The target is UPF0102 protein EYP36_06580 from Calditrichota.

Target sequence: MSKTAKQQLGRKGEELAAAFLTKQGHKIISRNFRHGKGELDIVSIDSQVVVVSEVKSYLAPPLGAAEFRVNKQKQKQIIQTTYAFLAEHPNLQGMDVRFDVLIVDFSTYPAQIIRHRAAFWDEEGWG

Starting nanobody, numbered sequentially along the chain: DVQLVESGGGLVQPGGSLRLSCAASESISSDVYMAWYRQGPGEQRELVAVIENDGFIIYADSVKGRFTISRDNAKNMVYLLMSNLRPEDTAVYYCNRLFKNPWGQGTQVTVSS

Computed backbone of the complex, before any changes:
Amino acid sequence: MSKTAKQQLGRKGEELAAAFLTKQGHKIISRNFRHGKGELDIVSIDSQVVVVSEVKSYLAPPLGAAEFRVNKQKQKQIIQTTYAFLAEHPNLQGMDVRFDVLIVDFSTYPAQIIRHRAAFWDEEGWG
Amino acid sequence: DVQLVESGGGLVQPGGSLRLSCAASESISSDVYMAWYRQGPGEQRELVAVIENDGFIIYADSVKGRFTISRDNAKNMVYLLMSNLRPEDTAVYYCNRLFKNPWGQGTQVTVSS
Repeated sequence: MSKTAKQQLGRKGEELAAAFLTKQGHKIISRNFRHGKGELDIVSIDSQVVVVSEVKSYLAPPLGAAEFRVNKQKQKQIIQTTYAFLAEHPNLQGMDVRFDVLIVDFSTYPAQIIRHRAAFWDEEGWG
Repeated sequence: DVQLVESGGGLVQPGGSLRLSCAASESISSDVYMAWYRQGPGEQRELVAVIENDGFIIYADSVKGRFTISRDNAKNMVYLLMSNLRPEDTAVYYCNRLFKNPWGQGTQVTVSS
């Protein structure tokens, strides 16, 4: 798969994921936030919880639970980037934070979205 | 909008072959992806095959080794060569510019003895 093809798949997947979250009642407050080497795909509010969603897009169905996982290095990067995001949004400080993974599966039309709520947490700093 | 017209479907016996064609009303040379989907009765459309502009191809596991996707950008055509057809391949087949609208009407493939 070419670099351009991967970028197109990822961008379309993030678009569908944001629409899915909106339909589920989330308020989208940021997309593709960057700080240093880190990026947050989607940041939203769900019932007074700050939800950081990592989006993974596929043209073929994921083969198992391992494909839903975010590796520990990426988790740490997401968590650190979330700290930077909250520093820029003082009105969100003190709110609970949840880290979700959204799978966008393009092997059907419409694409199927599978949400793994609370897929990981900050074991060192967030309790 | 780019219009897509699928053709080449029909009634075929198990083990048979068909070649589906998709004619686009405008150039497809800039479309990174072209795809075939199929839809059986009461089902969602499922991806059958995807071909990138650079020739990279993905097949659904259910058709791997039996179906071949190709594209001819000069003629604005996409093809699906189907071999060793099975009753479960019975569906309406659609080509699509992946992530884009509109869809064509599709072409019916029926595999039955």

All structures and binding outcomes here are computed predictions, and none has been measured.

## Round 1: E52Q/I58F/L98F/F99A

Relative to the starting design, E52Q/I58F/L98F/F99A makes the predicted interaction stronger. In CDR3, Leu98 only grazes the target's Leu59, whereas Phe98 lies against Leu9, Lys12, Leu59 and Phe106. It takes over the largely hydrophobic patch that the binder's Phe99 covered, and Ala99 now meets target Tyr109.

In CDR2, Phe58 keeps the contact with target Leu59 and adds Ala60. Gln52 gives up the glutamate's hydrogen bonds to target Ser2, which the binder's Asp54 now engages. Better hydrophobic coverage may explain the gain, but no single swap can take the credit. All four carry forward.

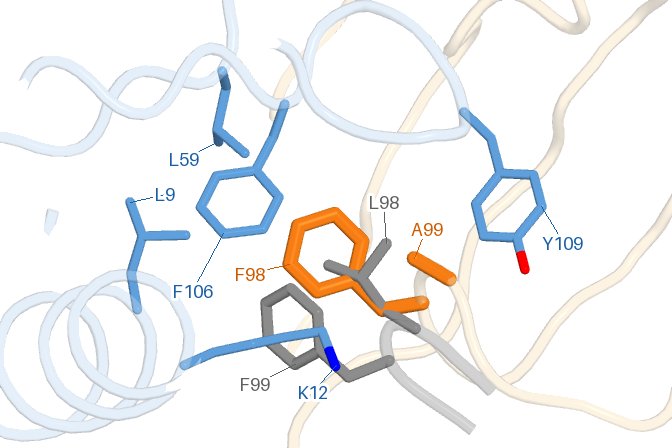
F99A and L98F near target Leu9, Lys12, Leu59, Phe106 and Tyr109, with the old binder laid onto the new pose, old side chains gray, new ones orange and target residues blue. Here and below, any dashes link polar atoms that lie close in one sampled model; the text goes by what most predictions agree on, which may be fewer bonds.

## Round 2: Y33M

With Y33M introduced, predicted affinity rises. Tyr33 in CDR1 hydrogen-bonds to the target backbone at Ala5 and Leu9, while Met33 rests against Ala5 and Gln8. Nearby, the binder's Asp31 gains a backbone hydrogen bond with Gln8, and its Ala99 meets Lys12 and Phe106, although a few other contacts lapse. A flexible methionine may fit this helix better than a rigid ring. The swap is kept.

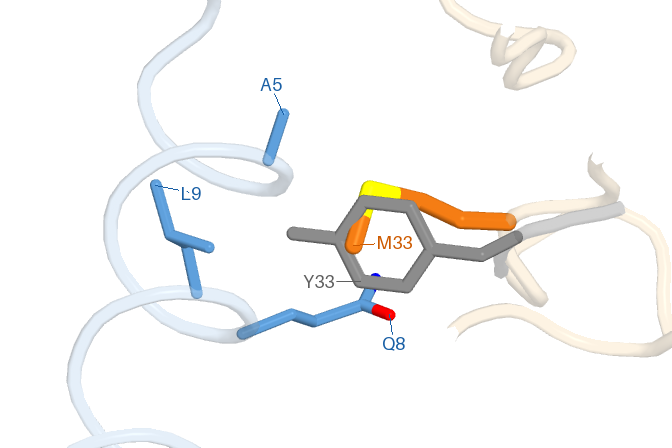
Y33M beside target Ala5, Gln8 and Leu9.

## Round 3: K100E

Introducing K100E is predicted to strengthen binding. Lys100 in CDR3 hardly reaches the target's Tyr109, but Glu100 forms a salt bridge with its Lys12. The likely benefit is that an opposite charge replaces a like charge near that lysine. This variant becomes the best design so far.

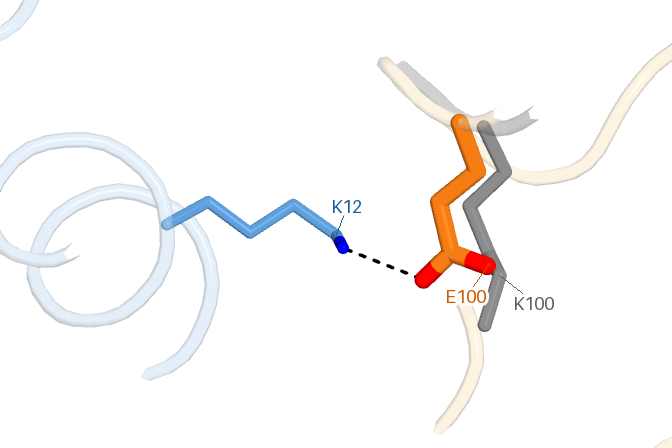
K100E beside target Lys12.

## Round 4: F98D

The F98D variant has far lower predicted affinity than the best design so far. Asp98 touches the target's Lys12 and makes a backbone hydrogen bond with it, but the ring's contacts with Leu9, Leu59 and Phe106 vanish. The binder's Met33 also loses its packing against the helix. A small, charged side chain is probably poor cover for a hydrophobic patch, even with a lysine nearby. Phe98 stays.

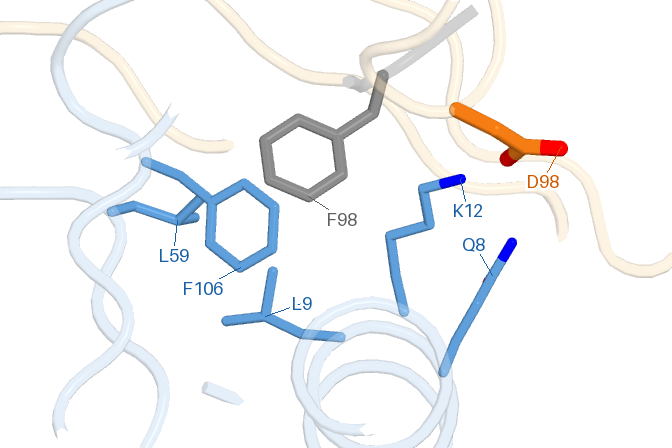
F98D among target Gln8, Leu9, Lys12, Leu59 and Phe106.

## Round 5: M33F/F56N/A99I/N101D

Predicted affinity after M33F/F56N/A99I/N101D turns out lower. Phe56 in CDR2 covers the target's Met1, Ala5 and Leu59, whereas Asn56 only skims Met1 and Ser2. Phe33 still lies against target Ala5 and Gln8, but the backbone hydrogen bonds from binder positions 31 and 33 to Gln8 disappear. Ile99 keeps target Phe106 and loses Lys12, while Asp101 preserves the hydrogen bond to Tyr109. Losing the ring at 56 is a plausible cause, though it is not isolated. None of these swaps is kept.

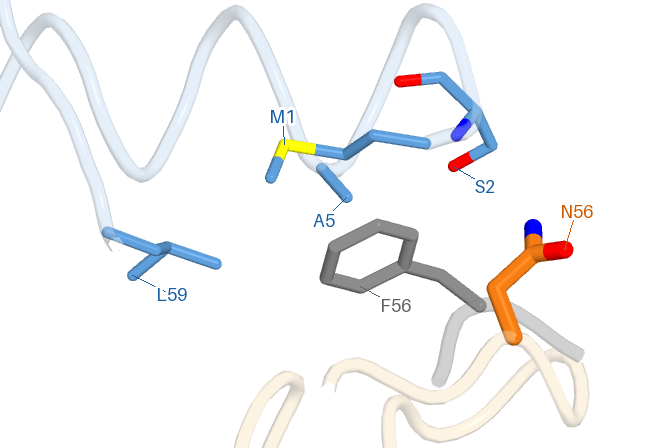
F56N near target Met1, Ser2, Ala5 and Leu59.

## Round 6: A99R

Once A99R is introduced, the modelled interaction weakens. Ala99 nestles against the target's Lys12 and Phe106, while the much longer arginine makes only a glancing contact with Lys12. Its bulk, its positive charge beside a lysine, or both may be responsible. Ala99 stays.

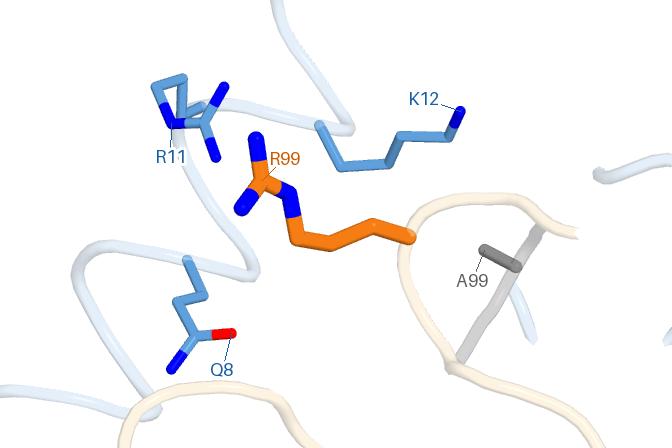
A99R near target Gln8, Arg11 and Lys12, with the old binder laid onto the new pose.

## Round 7: F56Y

Relative to the best design so far, F56Y makes the predicted interaction neither stronger nor weaker. Tyrosine covers the same target residues, Met1, Ala5 and Leu59. The ring appears to do the work, and the hydroxyl adds no evident benefit. Phe56 is retained.

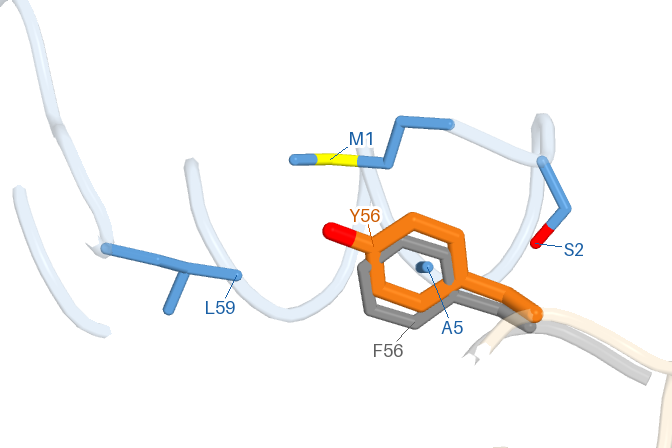
F56Y near target Met1, Ser2, Ala5 and Leu59.

## Round 8: D31G/V32L/F58P/E100Y

With D31G/V32L/F58P/E100Y introduced, predicted affinity falls sharply. The variant cannot be placed reliably on the target, so its contacts are unknown. The swaps remove the ring that meets target Leu59 and Ala60 and the charge that pairs with Lys12. Proline and glycine may also disturb the binder's backbone. The blame cannot be divided, and the set is dropped.

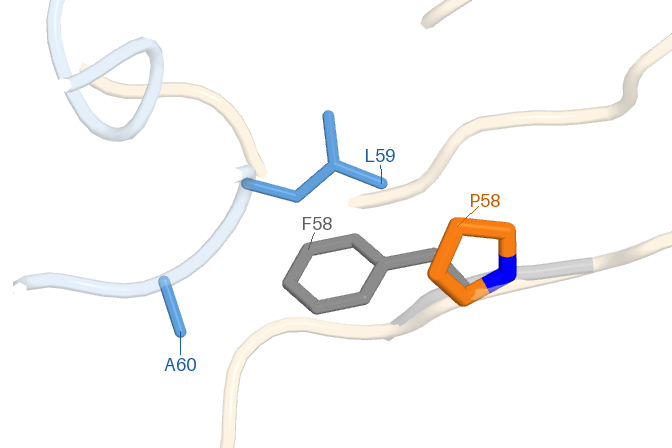
F58P near target Leu59 and Ala60, with the variant laid onto the earlier design's pose.

## Round 9: Q52L

Introducing Q52L is expected to leave binding about the same. Gln52 in CDR2 brushes the target's Thr4 and Gln8, while leucine sits more fully against Thr4 and Ala5. Why this added packing brings no gain is not clear from the contacts. Gln52 remains.

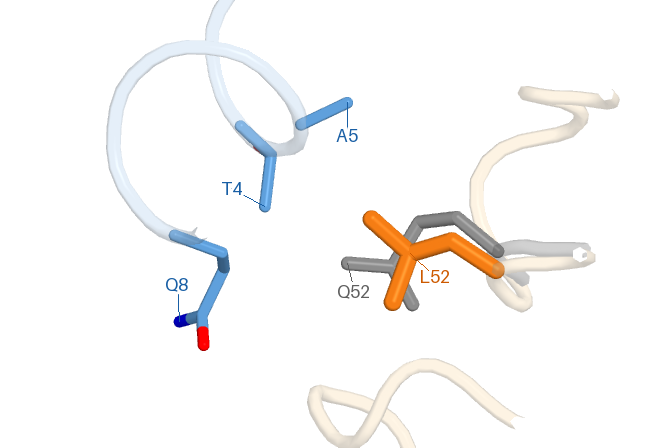
Q52L beside target Thr4, Ala5 and Gln8.

## Round 10: F58L

The F58L variant has lower predicted affinity than the best design so far. Leu58 still touches the target's Leu59 but no longer reaches Ala60. Since both side chains are hydrophobic, the ring's greater reach along this loop probably matters. Phe58 stays.

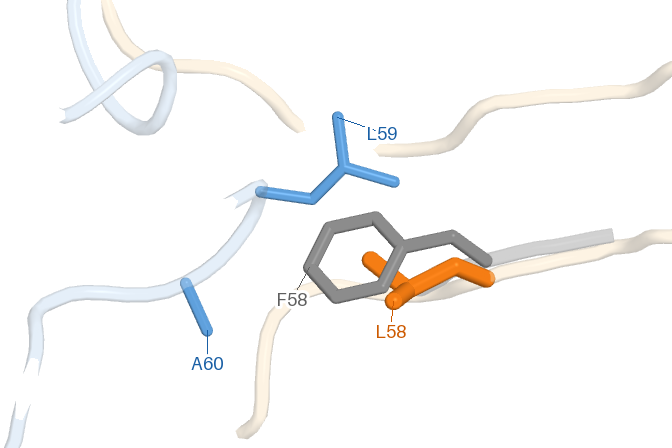
F58L beside target Leu59 and Ala60.

## Round 11: D31R

Predicted affinity after D31R turns out essentially unchanged. Asp31's backbone hydrogen bond with the target's Gln8 gives way to light contact with Thr4 and Gln8. Neither that bond nor the negative charge seems essential. The swap is not adopted.

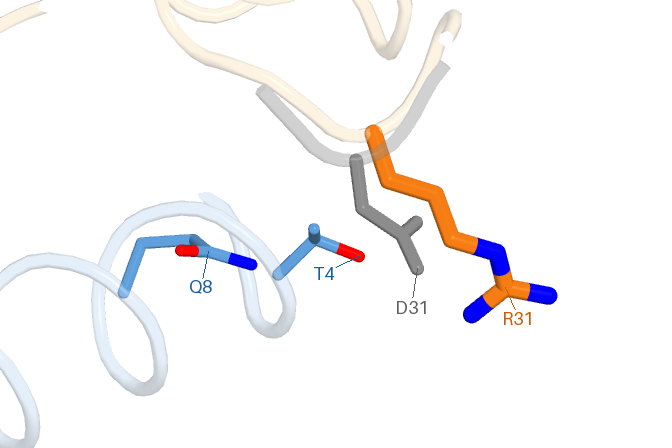
D31R near target Thr4 and Gln8.

## Round 12: D31I/M33Y/D54G/F56L

Once D31I/M33Y/D54G/F56L is introduced, the modelled interaction weakens greatly. Ile31 and Gly54 make no lasting contact, giving up hydrogen bonds with the target's Gln8 and Ser2, respectively. Leu56 keeps target Met1 but loses Ala5 and Leu59. Tyr33 touches target Ala5 and Gln8 and bonds to the Ala5 backbone, yet it reverses the favorable swap of round 2. Several losses probably add up, and the set is discarded.

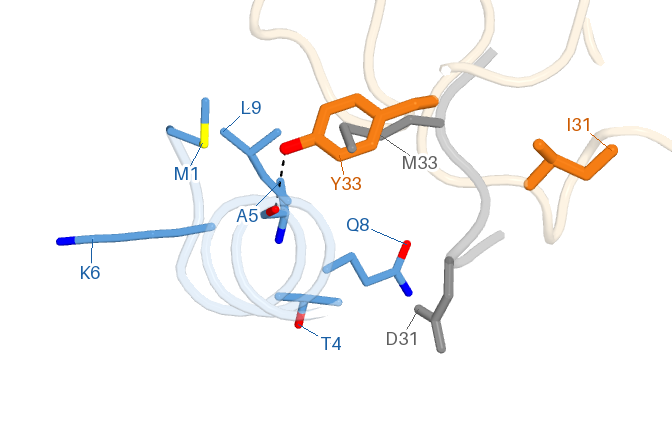
M33Y and D31I near target Met1, Thr4, Ala5, Lys6, Gln8 and Leu9.

## Round 13: V32T/F56A/F98S/E100T

Relative to the best design so far, V32T/F56A/F98S/E100T makes the predicted interaction much weaker. No trustworthy bound arrangement emerges. The binder loses the rings at 56 and 98 along with its charge partner for target Lys12. Round 4 suggests that shrinking position 98 to a polar residue could be costly by itself, but these swaps are not separated. None carries forward.

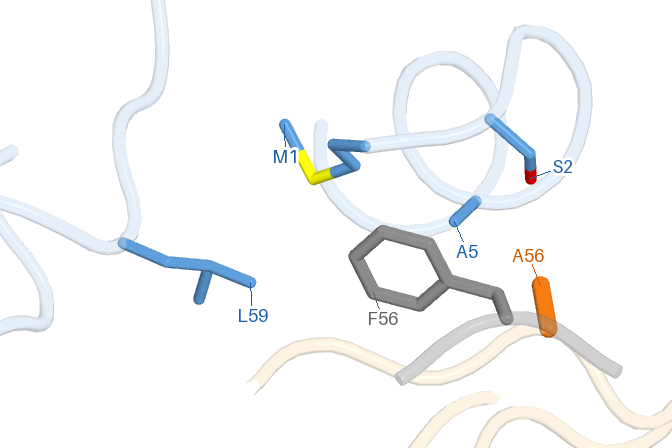
F56A near target Met1, Ser2, Ala5 and Leu59.

## Round 14: N101K

With N101K introduced, predicted affinity holds steady. Asn101 in CDR3 hydrogen-bonds to the target's Tyr109, which the lysine only grazes. That bond appears dispensable, and a positive charge is tolerated here. Asn101 is retained.

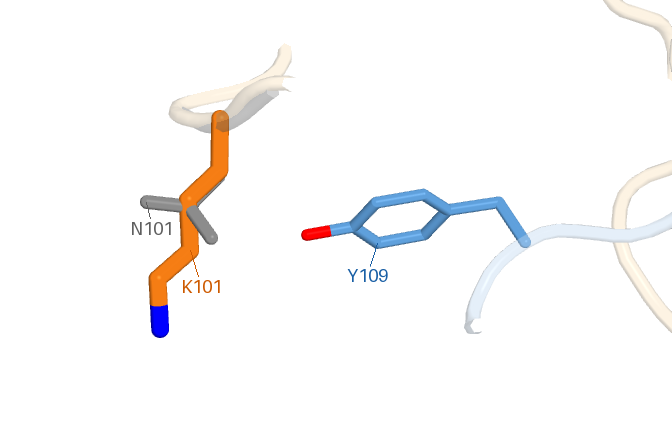
N101K beside target Tyr109.

## Round 15: F56Y/F58L/A99L/E100G

Introducing F56Y/F58L/A99L/E100G is predicted to lower binding substantially. Tyr56 loses the target's Ala5, Leu58 loses Ala60, Leu99 loses Phe106, and Gly100 abandons the salt bridge with Lys12. Alone, F56Y is neutral and F58L is unfavorable, so the larger drop here suggests an added cost from the CDR3 swaps or from the combination. The set is dropped.

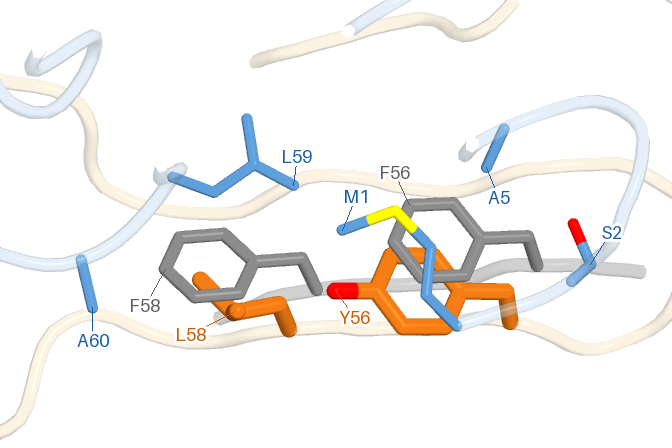
F56Y and F58L near target Met1, Ser2, Ala5, Leu59 and Ala60.

## Round 16: V32A

The V32A variant roughly matches the best design so far in predicted affinity. Val32 in CDR1 has only a faint contact with the target's Gln8, and alanine has no persistent one. There seems to be little to lose here. Val32 remains.

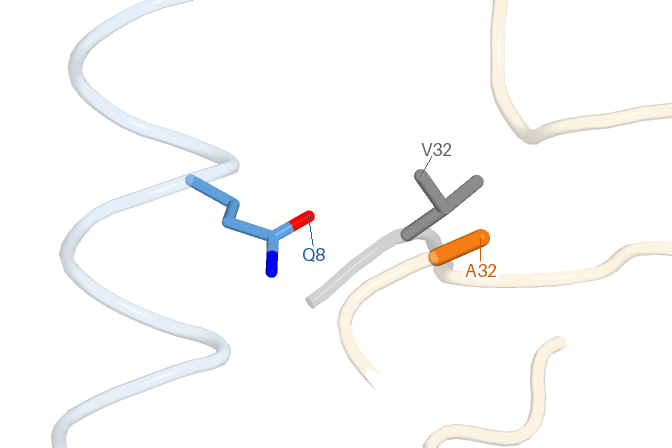
V32A near target Gln8.

## Round 17: F98W

Predicted affinity after F98W turns out about the same. Tryptophan preserves the contacts with the target's Leu9, Leu59 and Phe106 and adds Lys12. The patch seems to accept a larger ring without rewarding it. Phe98 is kept.

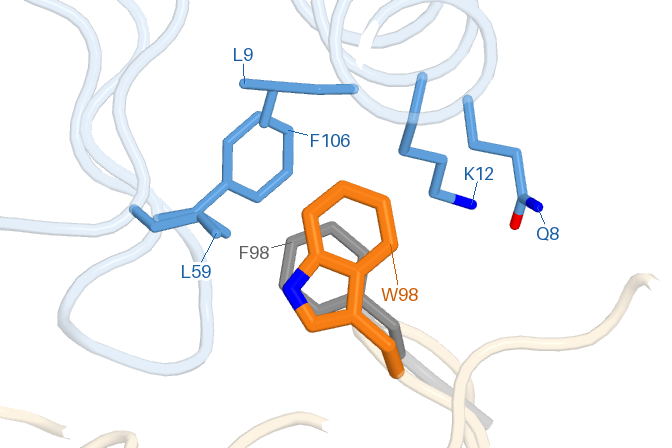
F98W among target Gln8, Leu9, Lys12, Leu59 and Phe106.

## What this target wants

The best design overall comes from round 3 and carries Y33M/E52Q/I58F/L98F/F99A/K100E. It has a confidently modelled interface and is predicted to bind far better than the starting nanobody.

Final sequence: DVQLVESGGGLVQPGGSLRLSCAASESISSDVMMAWYRQGPGEQRELVAVIQNDGFIFYADSVKGRFTISRDNAKNMVYLLMSNLRPEDTAVYYCNRFAENPWGQGTQVTVSS

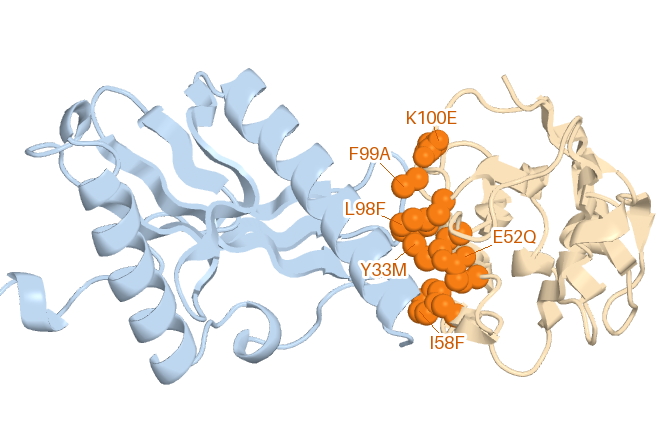
The whole final complex, with the target pale blue, the binder pale orange and side chains that differ from the start as orange spheres.

The predictions favor aromatic rings around the target's Leu59. Binder position 98 takes phenylalanine or tryptophan to span Leu9, Leu59 and Phe106, and position 58 prefers phenylalanine, which also reaches Ala60. Position 56 accepts phenylalanine or tyrosine over Met1, Ala5 and Leu59, though smaller residues there appear only in combined swaps. Along the target's helix, the favored binder residues are methionine at 33, alanine at 99 and glutamate at 100, opposite Lys12.

The binder's framework contributes contacts that no round tests. Arg45 and Leu47 pair backbone to backbone with target Tyr109 and Ser107, Tyr37 and Trp103 lie against Tyr109, and Gln44 hydrogen-bonds to Gln112. Binder positions 31, 32, 52 and 101 each tolerate the single swap tried.

The predictions argue against a small polar residue at binder position 98, a smaller side chain at 58, a return to tyrosine at 33, and positive charge at 99 or 100, close to the target's Lys12.